Design review of a minibinder against a SWIM zinc finger family protein

The target was a SWIM zinc finger family protein from Mycoplasmatota, or possibly one domain of it.

Target sequence: MGLKELSSYRSMWKGYDYYIQGNVLEIEKLNDQEFNAKVRNDENKIYNIHLDLNHPRKSTCNCPPADGRRVICKHMVSSYFAIFPEKAKEYIEEIERYEKEEEERFQQTINNNARRTNKRH

Starting binder, 88 residues: QQEITEEDREDMEELIEFMIELLEEYLEEFRKLKGGEAEEAYEFMRSLMAEIIREMEEDPDEIMLPLPRMRKRMQRYFDQIYQLFLNQ

In silico complex, binder last:
């Protein structure tokens, strides 16, 4: 499982939001599988991230939720998207595709109910 | 595909509570204005909510969206249903 698959839906969205707001300040490529990053939070505090794409749960962040733990936080997700912007594009496009499909289903439901309330002629 | 975590389940429960609060708010307002049509609108909104809950329970990976986007979508859906019944 990659980092993306190990992240919660909540952390994926918060990480995406951090990324598009420009909160990933630095990326340093160590090799093809490991990166360092600096991510700014809403209070302008800067967190230091080490990403390990081969072993995503070995990744670290010094934010309170992740410090000393084996969790994937939103800062790690935002760094991942900054390293692979195409993955961020895929992420939001998948959400938007699903939302479009659900909107179409809802509009069909509304149209069917309008016929019922018009005495189903 | 992502696995459903405990915090994602918390977000699903929060969405359900949000939808219930919307149902109660719209029903109360609609009863003040329309009387009997309020019950039909309530049943439609409740039916939509029940379907969404069923889908989340049966296949959560297929419908999981970030909570903020889901809340906006539900608000919009219930607003549209409310307007549909107001304009009859």
């Amino acid at each position: 499982m990659g980092l993306k698959e190990l992240s919660s839906y909540r952390s994926m969205w918060k990480g995406y939001d951090y990324y598009i707001q420009g909160n990933v300040l630095e990326i340093e490529k160590l090799n093809d599988q490991e990166f360092n990053a600096k991510v700014r939070n809403d209070e302008n505090k800067i967190y230091n991230i080490h990403l390990d794409l081969n072993h995503p749960r070995k990744s670290t962040c010094n934010c309170p939720p992740a410090d000393g733990r084996r969790v994937i936080c939103k800062h790690m997700v935002s760094s991942y998207f900054a390293i692979f912007p195409e993955k961020a594009k895929e992420y939001i496009e998948e959400i938007e595709r699903y939302e479009k499909e659900e909107e179409e289903r809802f509009q069909q439901t509304i149209n069917n109910n309008a016929r019922r309330t018009n005495k189903r002629h | 595909q992502q696995e459903i975590t405990e915090e994602d389940r918390e977000d699903m429960e929060e969405l359900i509570e949000f939808m219930i609060e919307l149902l109660e708010e719209y029903l109360e307002e609609f009863r003040k204005l329309k009387g009997g049509e309020a019950e039909e609108a309530y049943e439609f909104m409740r039916s939509l909510m029940a379907e969404i809950i069923r889908e989340m329970e049966e296949d959560p990976d297929e419908i999981m969206l970030p909570l903020p986007r889901m809340r906006k979508r539900m608000q919009r859906y219930f607003d549209q249903i409310y307007q549909l019944f107001l304009n009859q």

The site joined two parts of the target: an N-terminal patch around Ser8, Tyr9, Arg10 and Trp13, and a helical stretch from Tyr91 to Thr117, where glutamates lay among aromatic and aliphatic side chains. Below, target residues are labelled as such, and all others belong to the binder. Every structure and binding outcome here was computed, with no experimental measurement behind it.

Round 1. Predicted affinity after p.Glu40Arg/p.Asp61Asn/p.Tyr77Glu stood above that of the starting design, and this variant became the running best. Arg40 hydrogen-bonded to target Thr117, which glutamate had only grazed, and Asn61 preserved a hydrogen bond to target Tyr9. Glu77 still lay against target Phe106, but gave up tyrosine's bond to the backbone of target Glu102 and sat near the like charge of target Glu103. The combined gain may therefore have hidden a cost.

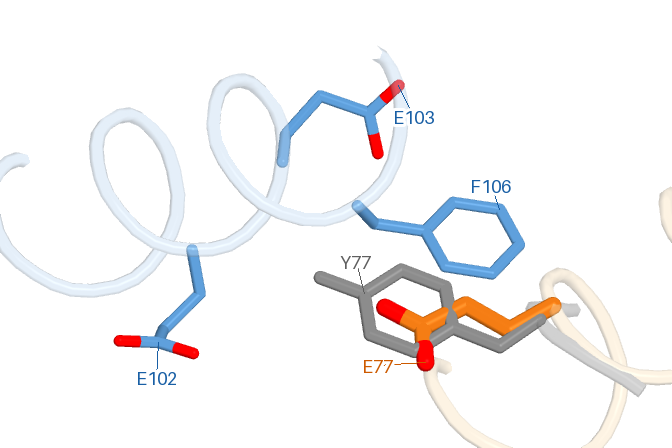
The p.Tyr77Glu substitution, with the old side chain in gray, the new one in orange, and target Glu102, Glu103 and Phe106 in blue. Dashes in these pictures mark polar contacts in a single prediction; the text counts only contacts that most of the models share.

Round 2. When p.Asp11Glu/p.Leu65Phe was introduced into the running best, predicted binding declined sharply, and the pair was dropped. Leu65 had nestled against target Ile95 and Tyr98, whereas phenylalanine found no stable contact, perhaps being too bulky. Glu11 touched target Arg10 without reproducing aspartate's salt bridge, and Glu10 lost its own bridge to that arginine.

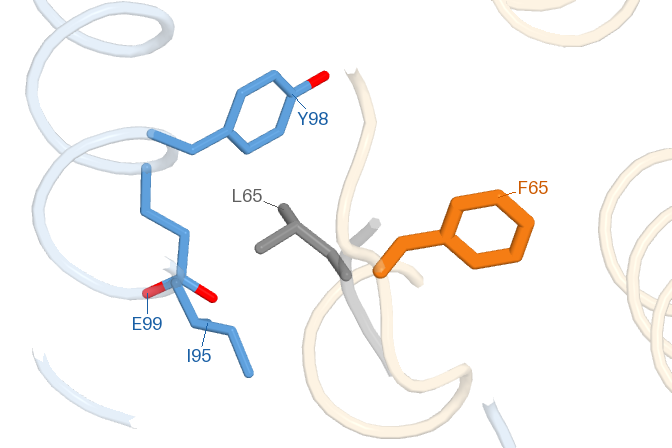
The p.Leu65Phe substitution beside target Ile95, Tyr98 and Glu99.

Round 3. For this binder, p.Glu62Arg/p.Pro66Met helped predicted binding, and both substitutions were carried forward. Arg62 traded a backbone hydrogen bond with target Tyr98 for packing against it, and formed salt bridges with target Glu101 and Glu102, despite nearby target Arg105. Pro66 had contacted target Trp13 and Ile95; methionine instead lay along target Tyr98, Glu99 and Glu102. A positive charge and a flexible hydrophobic chain plausibly suited this acid-flanked aromatic patch.

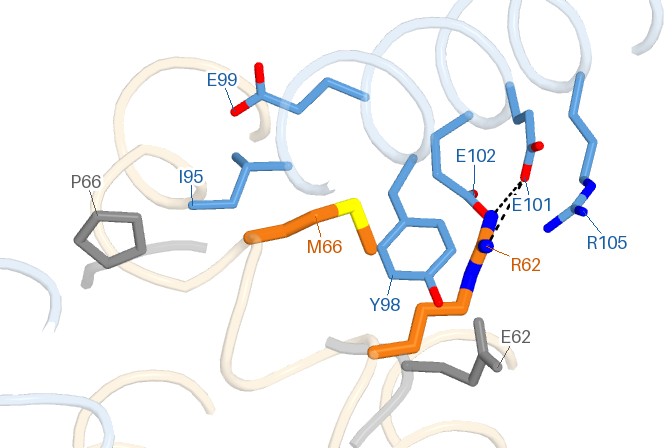
The p.Glu62Arg/p.Pro66Met substitutions near target Tyr98, Glu99, Glu101 and Glu102, with the old binder laid onto the new pose.

Round 4. The pair p.Glu37Arg/p.Arg73Gly amounted to a large downgrade in predicted binding and was discarded. Previously, Arg73 had rested on target Glu102 and Glu37 had brushed target Thr117. The variant could not be placed reliably, so any cause is conjecture, though glycine removes a contacting side chain and tends to destabilize helices.

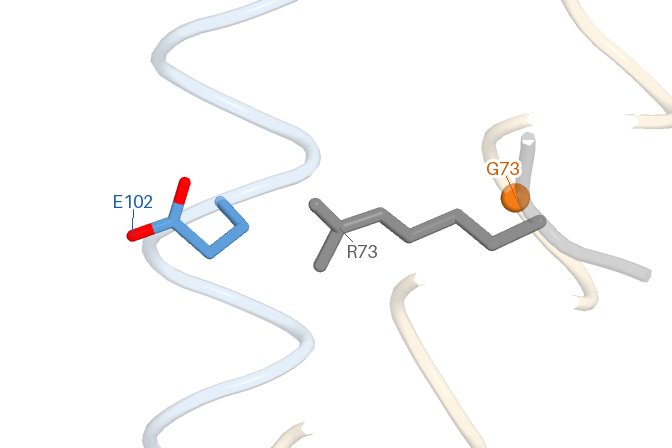
The p.Arg73Gly substitution near target Glu102, with the variant laid onto the earlier pose.

Round 5. The mutant p.Glu55Gln/p.Asn61His/p.Arg62Pro was classed as roughly neutral for predicted affinity and was not adopted. Pro62 kept contact with target Tyr98 but forfeited arginine's salt bridges. His61 added a hydrogen bond to target Glu94 and packing on target Tyr98, while Gln55 removed a negative charge near target Glu102. Gains and losses may have cancelled.

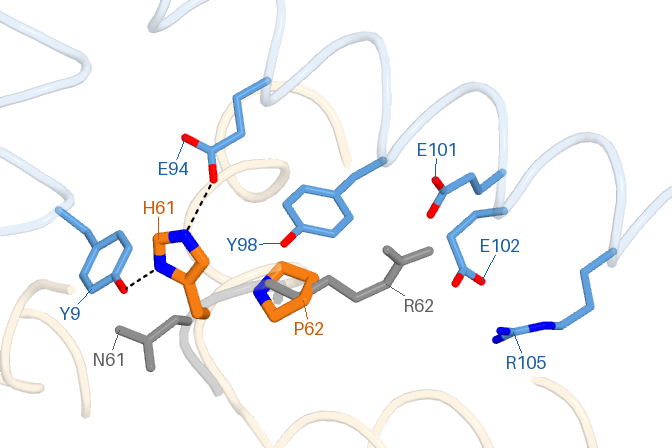
The p.Asn61His/p.Arg62Pro substitutions among target Tyr9, Glu94, Tyr98, Glu101 and Glu102.

Round 6. With p.Glu37Tyr/p.Pro68Gly in place, the binder was expected to bind far worse, so the running best stood. No dependable bound arrangement emerged. Pro68 had sat in a loop against target Trp13, and glycine may have cost both packing and rigidity, although the change at position 37 could also have been responsible.

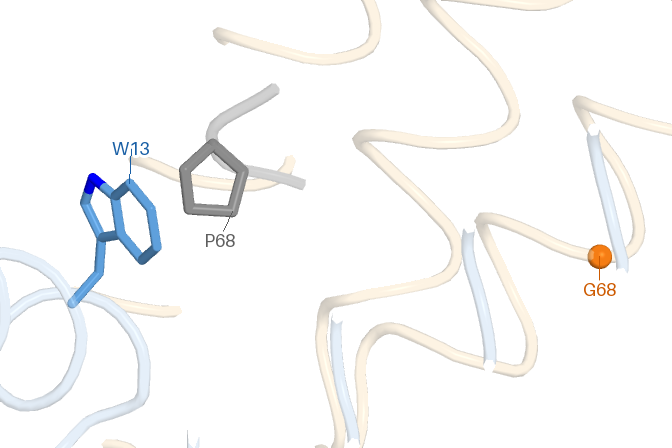
The p.Pro68Gly substitution beside target Trp13, with the variant superimposed on the earlier pose.

Round 7. Computed affinity after p.Gln1Asp/p.Glu37Leu stood far below that of the running best, and neither substitution was kept. Gln1 and Glu37 had only skimmed target Glu5 and Thr117, respectively, and the variant's placement was uncertain. The contacts did not explain the loss.

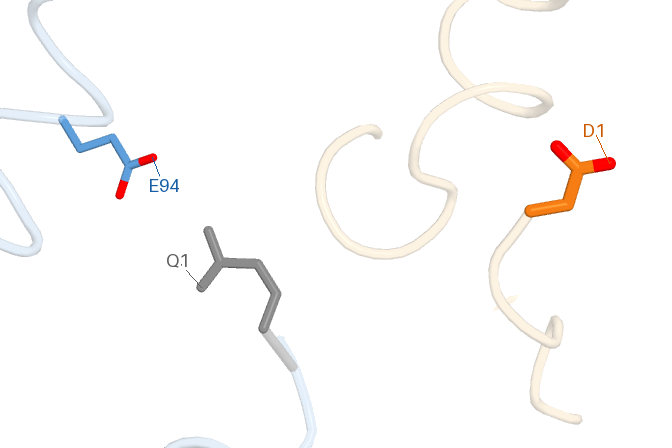
The p.Gln1Asp substitution and target Glu94, with the variant laid onto the earlier pose.

Round 8. When p.Arg62Ser/p.Ile81Gly was introduced, modelled binding declined, leaving the running best unchanged. Ser62 still met target Tyr98 but could not form salt bridges with target Glu101 and Glu102. Gly81 lost isoleucine's packing on target Phe106. New hydrogen bonds elsewhere, including one from Ser47 to target Asn113, apparently did not compensate.

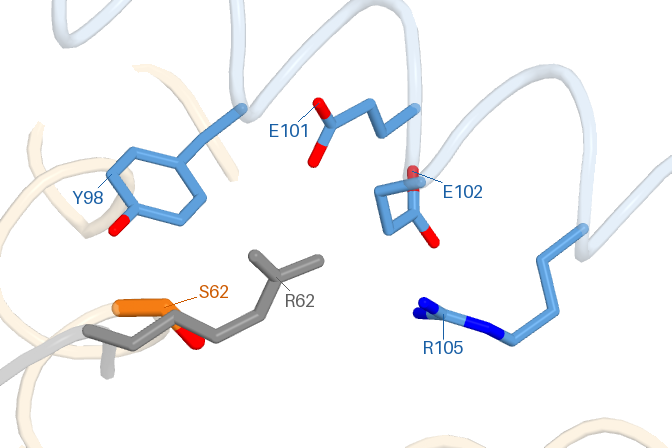
The p.Arg62Ser substitution with target Tyr98, Glu101, Glu102 and Arg105.

Round 9. For this binder, p.Pro68Lys/p.Glu77Leu greatly hindered predicted binding and was set aside. Pro68 had contacted target Trp13, and Glu77 target Phe106, but the new complex was too uncertain to interpret. Together with round 6, this suggested that the loop depended on proline, although neither round isolated it.

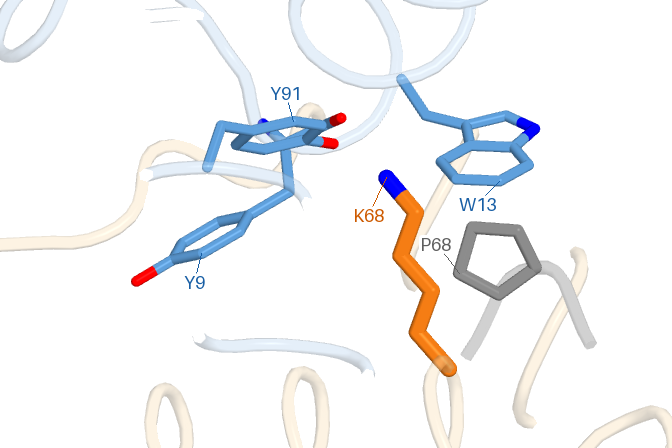
The p.Pro68Lys substitution near target Tyr9, Trp13 and Tyr91, with the variant overlaid on the earlier pose.

Round 10. The pair p.Glu7Arg/p.Leu48Phe amounted to a near-neutral change in predicted binding and was not retained. Arg7 lost a hydrogen bond to target Ser8 and replaced a salt bridge to target Arg10 with a like-charge encounter. Phe48 leaned on target Phe106, as leucine had. Either the Glu7 contacts mattered little, or gains such as a bridge from Glu55 to target Arg105 offset them.

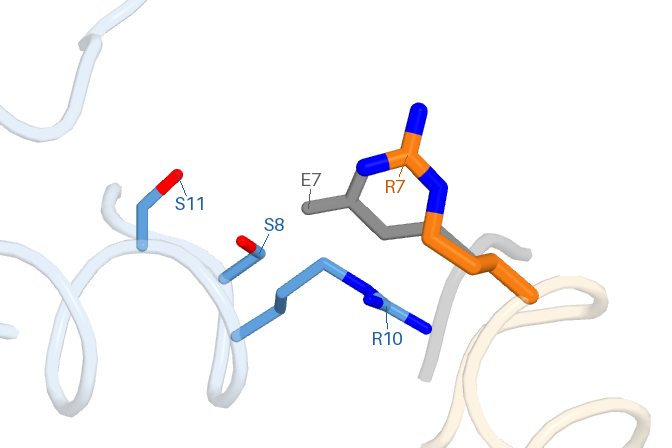
The p.Glu7Arg substitution beside target Ser8, Arg10 and Ser11.

Round 11. The mutant p.Arg69Val/p.Glu77Phe/p.Gln88Leu was predicted to be affinity-reducing and was dropped. Val69 touched target Ile95 and Glu99, but lacked arginine's salt bridge to the latter and its contact with target Trp13. Phe77 stayed on target Phe106, while Leu88 scarcely reached target Thr117, where glutamine had packed. Losing Arg69 was a plausible but unproven cause.

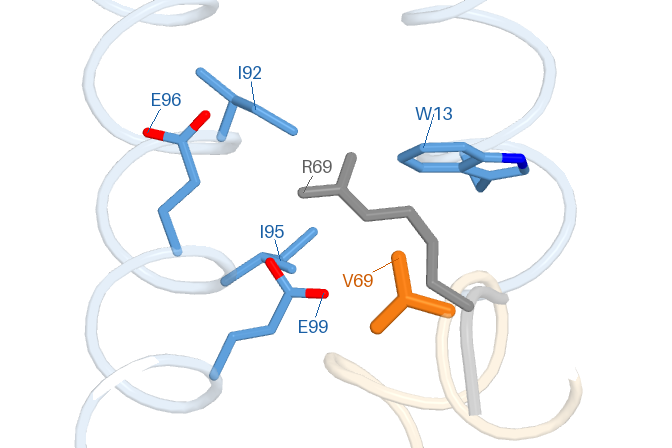
The p.Arg69Val substitution among target Trp13, Ile95 and Glu99.

Round 12. With p.Glu7Asp/p.Arg73Glu/p.Glu77Ile in place, the binder was expected to bind much worse, and the running best remained. No trustworthy pose showed what became of the old contacts with target Arg10, Glu102 and Phe106. Reversing the charge at position 73, next to target Glu102, could have introduced repulsion.

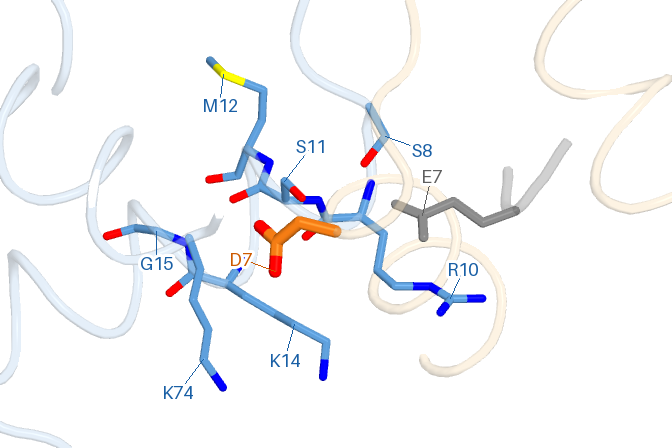
The p.Glu7Asp substitution near target Ser8, Arg10 and Ser11, with the variant laid onto the earlier pose.

Round 13. Predicted affinity after p.Glu51Gln/p.Arg73His stood far below that of the running best, and the pair was discarded. Position 51 remained in marginal contact with target Arg105. His73 left target Glu102 to pack and hydrogen-bond with target Glu99. These modest shifts hardly explained so large a loss, though rounds 4 and 12 also pointed to a need for arginine's reach or charge.

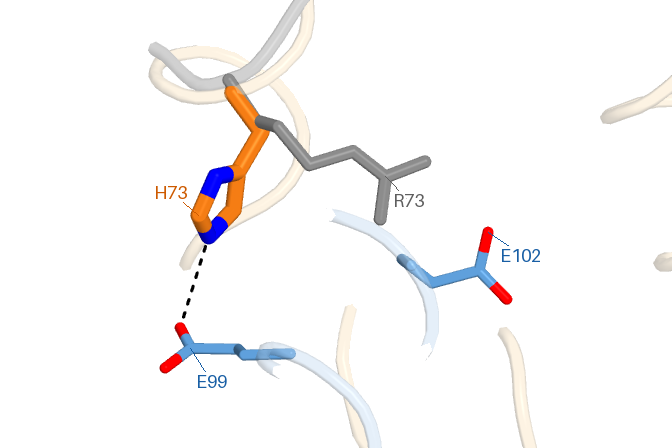
The p.Arg73His substitution with target Glu99 and Glu102.

Round 14. When p.Glu7Gln/p.Phe44Trp was introduced, computed binding held roughly steady, and the running best was kept. Trp44 covered target Thr109, Ile110 and Asn113, just as phenylalanine had, so the larger ring found no new partner. Gln7 touched target Arg10 without a salt bridge, again suggesting that this bridge was dispensable.

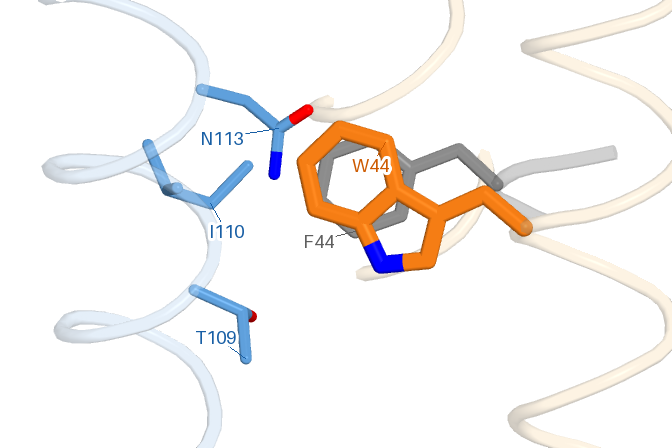
The p.Phe44Trp substitution against target Thr109, Ile110 and Asn113.

Round 15. The mutant p.Glu77Leu/p.Leu84Met was classed as about neutral for predicted affinity and was not carried forward. Leu77 kept contact with target Phe106 while removing the like charge near target Glu103. Met84 lay on target Ile110, where leucine had met target Ala114. Tolerance of Leu77 here made p.Pro68Lys the likelier cause of the loss in round 9.

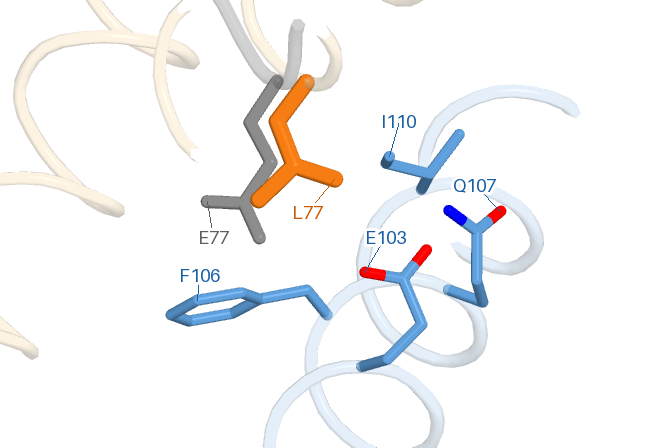
The p.Glu77Leu substitution with target Glu103, Phe106, Gln107 and Ile110.

Round 16. The pair p.Glu55Gln/p.Leu84Phe was an upgrade to predicted binding and entered the running best. Gln55 turned a like-charge encounter with target Glu102 into a hydrogen bond. Phe84 kept contact with target Ala114 and extended to target Asn113. Either could have helped, although Gln55 had made no such bond alongside different substitutions in round 5. The gain came despite lost contacts with target Ser8 and Tyr9.

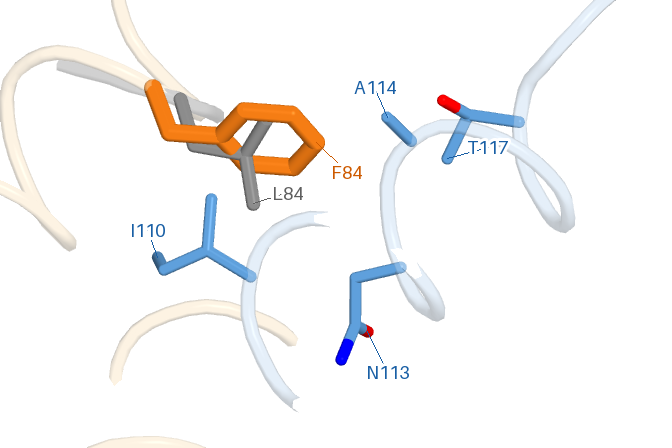
The p.Leu84Phe substitution beside target Ile110, Asn113, Ala114 and Thr117.

The round 16 design was the best overall and was predicted to bind far better than the start. It carried p.Glu40Arg/p.Glu55Gln/p.Asp61Asn/p.Glu62Arg/p.Pro66Met/p.Tyr77Glu/p.Leu84Phe, and its interface was modelled with confidence.

Final sequence: QQEITEEDREDMEELIEFMIELLEEYLEEFRKLKGGEAERAYEFMRSLMAEIIRQMEEDPNRIMLMLPRMRKRMQREFDQIYQFFLNQ

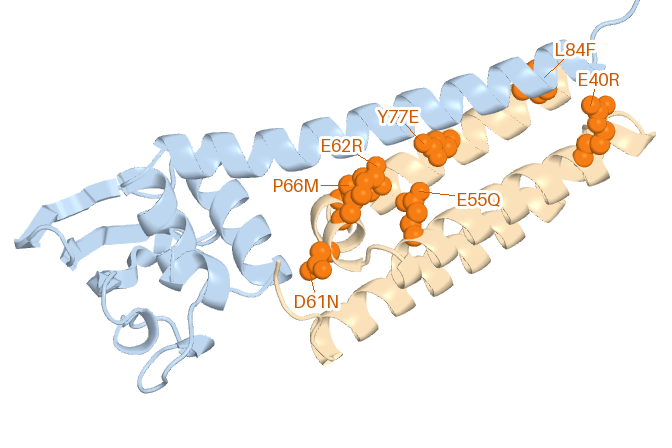
The final complex, with the target in pale blue, the binder in pale orange, and side chains that differ from the start as orange spheres.

Because substitutions always came in groups, the preferences at each position remain inferences. The predictions favored arginines at 62, 69 and 73 facing target Glu99, Glu101 and Glu102, with a neutral amide at 55. They favored hydrophobic packing alongside those charges: Leu65 and Met66 around target Tyr98, Pro68 on target Trp13, Ile81 on target Phe106, and aromatic rings at 44 and 84 near target Asn113. At the N-terminal patch, the better designs kept Asp11 paired with target Arg10 and a hydrogen-bonding residue at 61 for target Tyr9. Positions 7, 48 and 77 appeared more permissive.

The predictions argued against glycine at packing positions, a bulky ring at 65, and replacing Pro68 or Arg73. They also favored leaving Glu37 alone: it hardly contacted the target, yet every variant that replaced it was predicted to bind far worse.